We start with a nanobody modelled against a mostly helical face of a bacterial RidA family protein. All structures and binding effects here are computed, and none has been measured.

Target sequence: MRIISTDKAPSAVGHYSQAIVSQGLVFVAGQLAIDPASGALVGDTIEEQVAQVMANLSAILQAAGSSLGQVVKATMFLADMSLFSRANAAYAAALGEHRPARSAVPVSSLPRGGMVEIEVIAEVTPHV

Starting binder: QVQLQESGGGLVQPGGSLRLSCAASGFTPSSILLSWVRQAPGEGREWVSTIISRTGETYYADSVEGRFTIARDNVKNTLYLLMDSLKSDDTAVYYCARFLISDDGVLLRYWGQGTQVTVSS

Predicted structure:
């Protein structure tokens, strides 16, 4: 089991890790649209927030020896299902041709008043 | 280096029309979002419209939906905002923006210099 930490994504500011690598998979903590440099929630629209979330996921995955193209499962938490089609479009734009298994569900609220949170599981490129 | 330059702003009467342009140079084709954002004097930035780079899907703020149209020309590497039925509330500096995720997972935000739109009788 490897603990993943990178300065290129929001710091883990609680009892959790940015990601854990185990048995050839990386499990990434749910990401909000937090700018890693400022520590602030950013983005005035769902599209901008998803873009920041996908960038944070990409940074953590790369630190683990993985990539957005290696994601096998994504779970999208939305503040309201009315955001879904726009969130999905921005998410798909960041993934290009890659289509992971995915859930998308509404929640009663998200931390920091975020519109979206996404967690992923991805394959890690073997050490050897 | 990505550089964005807006043009096409000006003074217009209520009910009039304008077409804003945003030319990009040095741009990589991996942008994920292309947007227009505006800022009235003494106010924060207000999102206006977005086009998703890969799909061409378009989205509008409620305040402009039905009056404004976002479009792009991939040959000219230019983003447009066609503004019809202009109101005094549309008076603002209009900025174009592009967002992309770098190879190392950083969200890069590129903004133009802005173009002034003034709607007054």
């Amino acid at each position: 089991m490897r603990i993943i930490s990178t300065d290129k994504a929001p710091s883990a500011v609680g009892h959790y890790s940015q990601a854990i690598v185990s048995q050839g998979l990386v499990f990434v903590a749910g990401q909000l649209a937090i700018d890693p440099a400022s520590g602030a929630l950013v983005g005035d629209t769902i599209e901008e927030q998803v873009a920041q979330v996908m960038a944070n996921l990409s940074a953590i995955l790369q630190a683990a020896g993985s990539s957005l193209g290696q994601v096998v499962k994504a779970t999208m938490f939305l503040a309201d299902m009315s955001l879904f089609s726009r969130a999905n479009a921005a998410y798909a734009a960041a993934l290009g041709e890659h289509r992971p298994a995915r859930s998308a569900v509404p929640v009663s609220s998200l931390p920091r008043g975020g519109m979206v949170e996404i967690e992923v599981i991805a394959e890690v490129t073997p050490h050897v | 280096q990505v550089q964005l330059q807006e043009s096409g702003g000006g003074l217009v009467q209520p009910g009039g029309s304008l077409r804003l342009s945003c030319a990009a140079s040095g741009f990589t084709p991996s942008s994920i979002l292309l947007s227009w954002v505006r800022q009235a004097p003494g106010e924060g930035r207000e999102w206006v419209s977005t086009i998703i780079s890969r799909t061409g899907e378009t989205y509008y703020a409620d305040s402009v939906e039905g009056r404004f149209t976002i479009a792009r020309d991939n040959v000219k590497n230019t983003l447009y905002l066609l503004m019809d039925s202009l109101k005094s509330d549309d008076t603002a500096v209009y900025y174009c923006a592009r967002f992309l995720i770098s190879d190392d997972g950083v969200l890069l935000r590129y903004w133009g210099q802005g173009t002034q739109v003034t709607v007054s009788s």

Numbering runs sequentially along each chain, without an antibody scheme. In the binder's CDR3, F99, I101 and L107 lie along the target helix from E48 to A55, while D103, D104 and R109 make polar contacts. CDR1 meets target E47 and A93, CDR2 covers the stretch from R86 to G96, and framework W47 rests against target T45 and R86. Each variant is built from the working design, the best so far, and compared with it.

## Y59I and L107Y

Is weaker binding predicted for Y59I together with L107Y? Yes, the predicted loss is large. Binder Y59 in CDR2 lies against target R86 and A89, and L107 in CDR3 against A51 and Q52. One position loses a ring as the other gains one. The variant cannot be placed reliably, and neither replacement can be blamed alone.

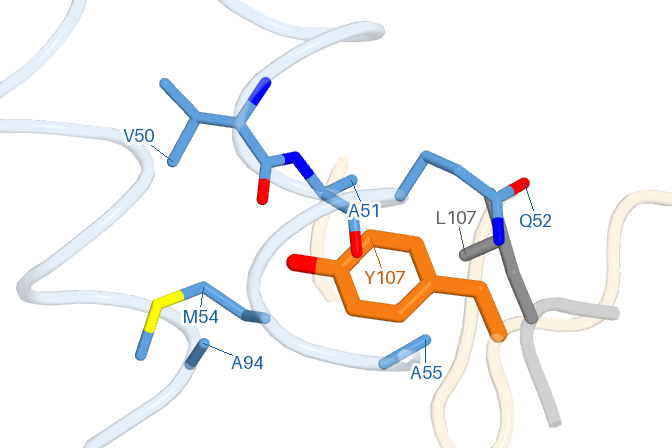
L107Y laid onto the earlier pose near target A51 and Q52, with the old side chain gray, the new one orange and target residues blue. Dashes in these pictures mark polar contacts in a single prediction; some don't hold up in repeat predictions, and the text doesn't count them.

## R54T and I101V

Do R54T and I101V weaken the predicted interaction? Yes, severely. Binder R54 in CDR2 reaches target loop residue G96, while I101 covers M54 and A55. Both replacements shorten a contacting side chain and may leave gaps, but no dependable pose emerges to show which matters.

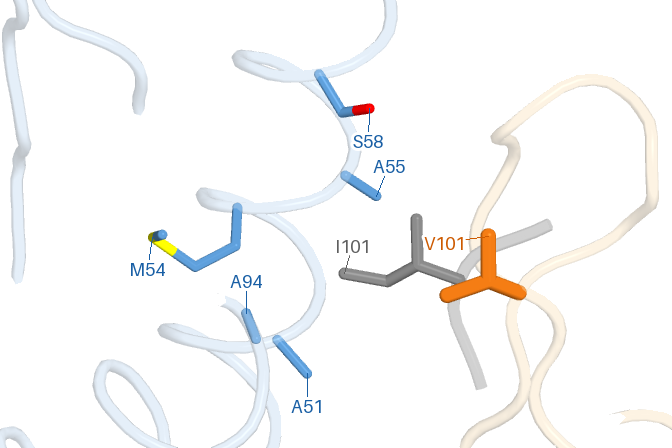
I101V beside target A51, M54 and A55.

## L33I and G105F

Would L33I with G105F strengthen the modelled grip? No, it is predicted to weaken the grip greatly, and the binder's position becomes uncertain. Binder L33 in CDR1 touches target E47. G105 in CDR3 only grazes K8 and the helix from A55 to Q62, where a ring may lack room, though this pair cannot establish that.

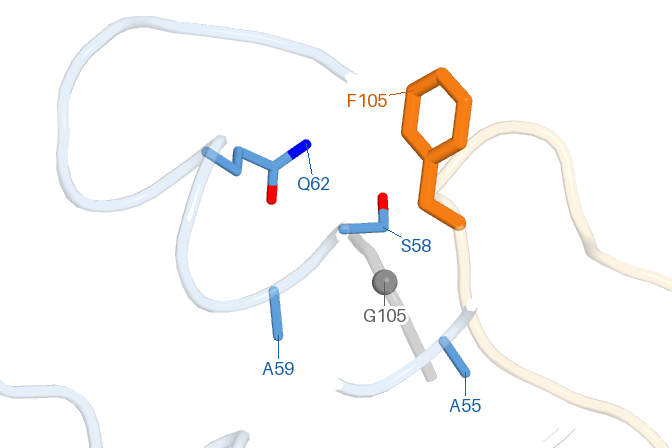
G105F near target A55, S58, A59 and Q62.

## L33I

Would one expect L33I alone to bind less well? No, better binding is expected, and this becomes the working design. I33 keeps the contact with target E47 and adds A90, a small nonpolar partner that may suit its shape. Elsewhere, binder T50 now hydrogen bonds to E47 and framework R45 meets target D44. This points to G105F as the likely problem in the previous pair.

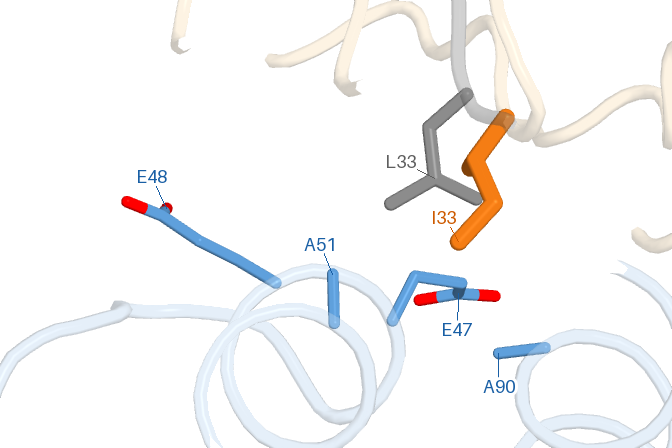
L33I among target E47, E48, A51 and A90.

## F99L

Does F99L weaken the computed interaction? Yes, by a wide margin. Leucine still touches target E48, but binder R45 loses target D44 and binder T50 loses its hydrogen bond to E47. The flat ring may cover the glutamate's carbon atoms in a way that keeps the rest of the binder seated.

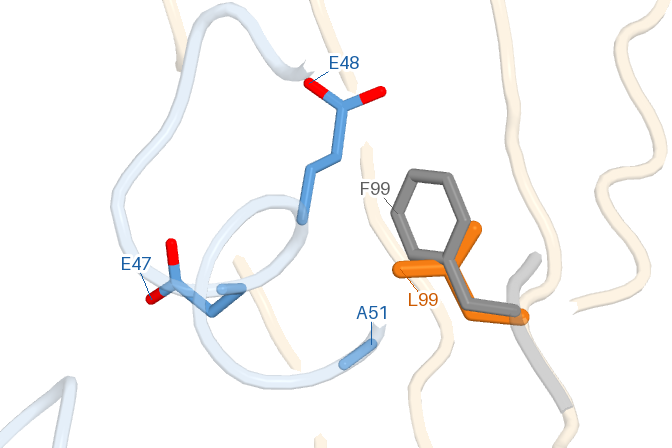
F99L beside target E47, E48 and A51.

## I101A

Would I101A strengthen the binder's hold? No, the predicted hold is much weaker, with no trustworthy placement. Isoleucine offers nonpolar bulk to target M54 and A55, and alanine's lone methyl group probably cannot cover that patch.

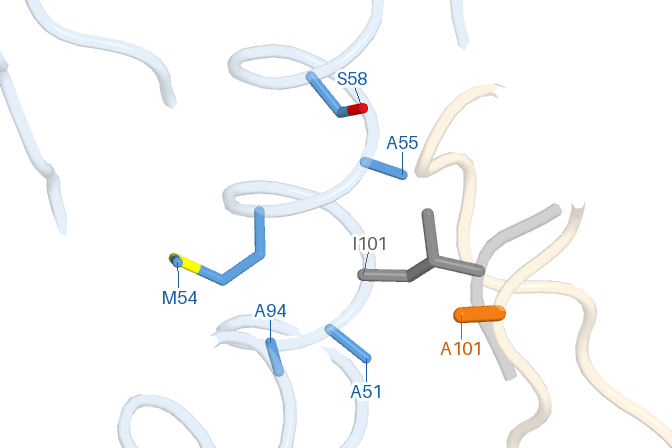
I101A laid onto the earlier pose near target M54, A55 and A94.

## L107F

Is poorer binding expected from L107F? Yes, much poorer binding is expected. Binder L107 fits against target A51 and Q52, whereas the variant finds no convincing fit. A rigid ring may be too bulky against this helix, which would also agree with the earlier pair containing L107Y.

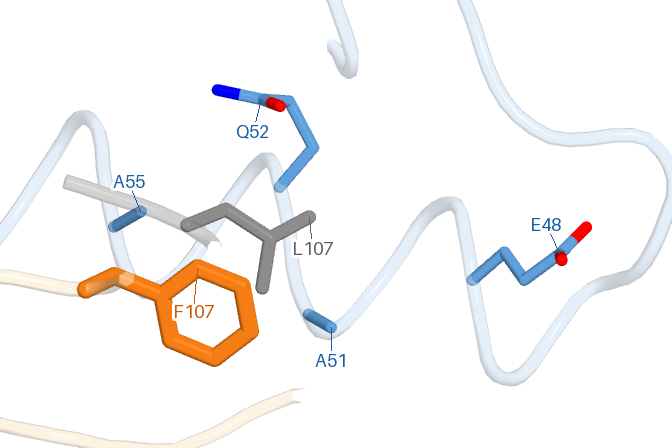
L107F beside target E48, A51, Q52 and A55.

## D103R and L107F

Does pairing D103R with L107F weaken the modelled interaction? Yes, sharply, and the pose is again unresolved. Binder D103 hydrogen bonds to target Q62 through its backbone, which arginine could in principle also do. Since L107F is damaging alone, we learn little about the charge reversal except that it brings no rescue.

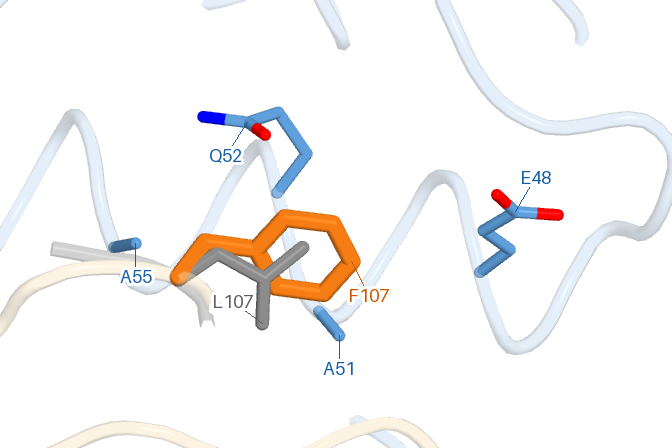
L107F in the paired variant, near target A51 and Q52.

## P29D and F99V

Would P29D with F99V tighten the grip? No, the computed grip is far weaker, and the new contacts cannot be read reliably. Binder P29 in CDR1 has no consistent target partner, while F99 leans on target E48. Given F99L, losing the ring is a plausible cause, although removing proline could also loosen CDR1.

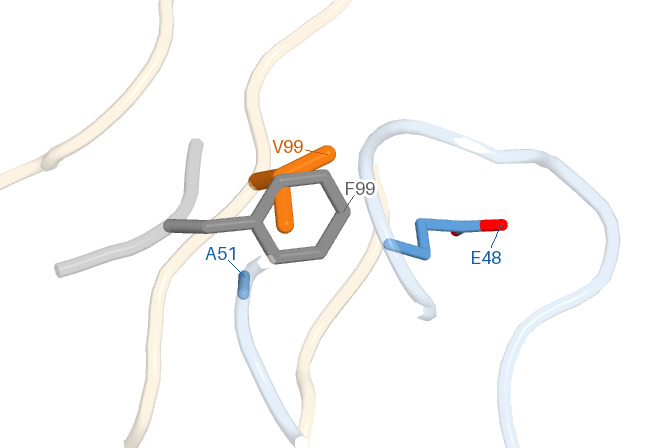
F99V beside target E48 and A51.

## R109K

Would one expect R109K to bind less well than the working design? Yes, its predicted binding is weaker. Here binder R109 forms a salt bridge with target E48 and a hydrogen bond to Q52. Lysine keeps only the salt bridge, and binder R45 also leaves target D44. Charge alone seems insufficient, perhaps because arginine's broad tip can serve both partners.

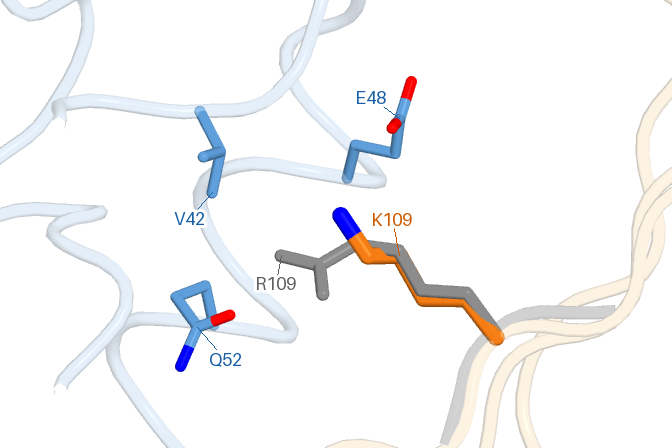
R109K near target V42, E48 and Q52.

## T50L and V106T

Do T50L and V106T weaken the interaction? No, it is predicted to tighten, and both join the working design. In CDR2, L50 gives up threonine's hydrogen bond and packing with target E47 and settles against nonpolar A89. In CDR3, T106 only brushes target A55, as valine does.

The surroundings shift too. Binder I33 moves from target E47 to A93, which binder I32 releases. Framework R45 trades packing against target D44 for a salt bridge with E48, and W47 gains a hydrogen bond to target T45. The contacts suggest a larger role for T50L, but neither replacement is tested alone.

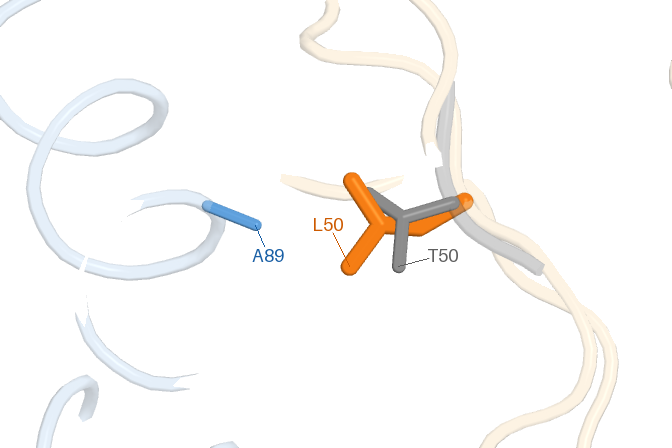
T50L beside target A89, with the old binder laid onto the new pose.

## I33F

Would I33F strengthen the grip? Yes, it strengthens predicted binding and is carried forward. F33 lies against target A93, as I33 does, and binder I32 regains its own contact there. The small alanine probably leaves room for a broader nonpolar side chain.

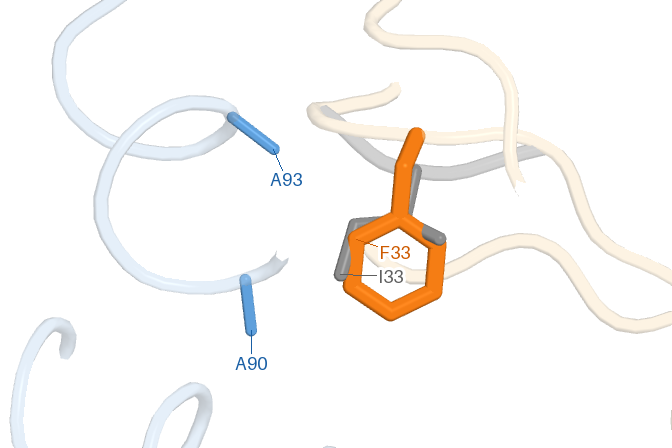
I33F beside target A90 and A93.

## E57N and I101T

Is weaker binding predicted for E57N with I101T? Yes, a large loss is expected, with no settled pose. Binder E57 in CDR2 only skims target R99, while I101T puts a smaller, polar residue at the position facing M54 and A55. That fits the other losses involving I101, though removing the charge of E57 may contribute.

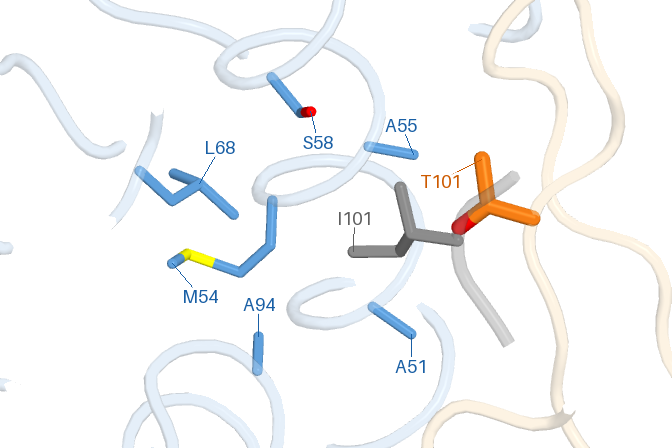
I101T near target M54, A55, S58 and L68.

## F99K

Does F99K weaken the predicted interaction? Yes, drastically. Binder F99 now rests on target E48 and A51. Lysine might seem a natural partner for glutamate, yet the variant has no reliable placement. As with leucine and valine, the ring's broad surface may be what is missing.

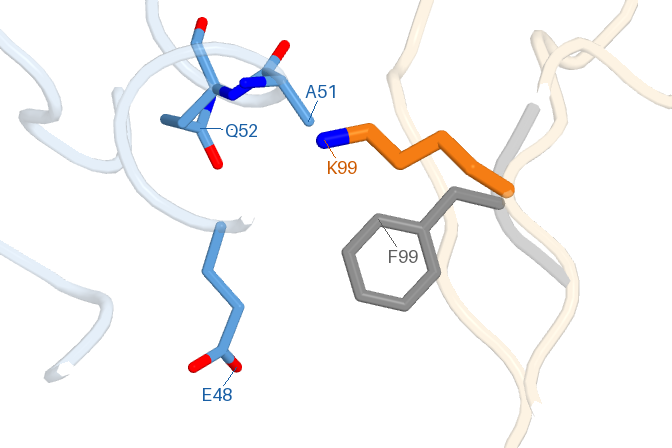
F99K laid onto the earlier pose near target E48, A51 and Q52.

## R54H

Would R54H improve the binder's hold? No, it weakens the modelled hold. Histidine still touches target G96, and binder F33 even gains E47, A51 and A90. However, binder W47 loses its hydrogen bond to target T45 and its contact with E48, and binder I52 leaves target A92. These losses apparently outweigh the gains.

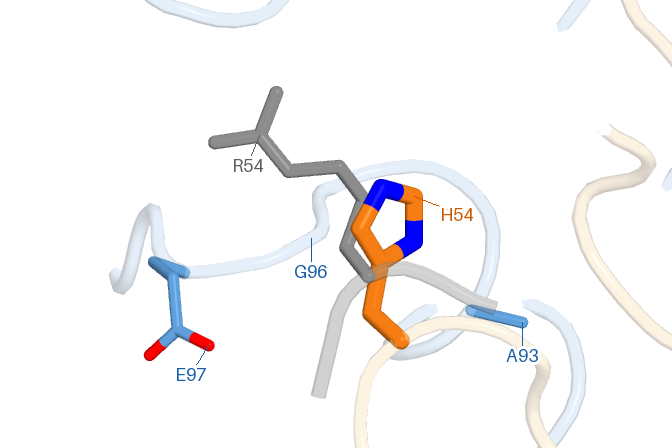
R54H beside target A93, G96 and E97.

## What this target favors

The best design carries F33 (reached through L33I and then I33F), T50L and V106T, and is predicted to bind far better than the start, in a confidently modelled pose.

Its sequence: QVQLQESGGGLVQPGGSLRLSCAASGFTPSSIFLSWVRQAPGEGREWVSLIISRTGETYYADSVEGRFTIARDNVKNTLYLLMDSLKSDDTAVYYCARFLISDDGTLLRYWGQGTQVTVSS

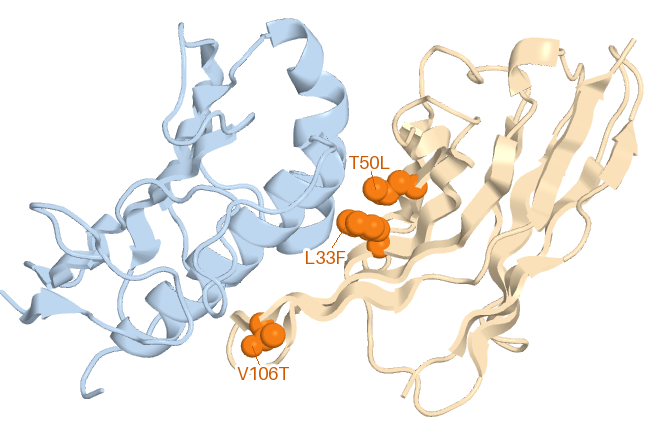
The final complex, with the target pale blue, the binder pale orange and side chains that differ from the start as orange spheres.

The predictions favor closely fitted nonpolar side chains over the target's alanine-rich helices. In CDR3, that means an aromatic F99 on target E48 and A51, a full-sized I101 on M54 and A55, and an aliphatic L107 on A51 and Q52. Binder I32, F33, I52 and Y59 cover target A89 to A94, with phenylalanine the preferred residue tried at 33. L50 and T106 are favored as a pair.

Polar contacts surround this core. Binder R45 pairs with target D44 and E48, and binder D104 with target K8. Hydrogen bonds run from binder W47, R109 and the D103 backbone to target T45, Q52 and Q62, respectively.

The predictions argue against removing the ring at binder position 99, shrinking 101, placing a ring at 107 or probably 105, and making the seemingly mild replacements R109K and R54H.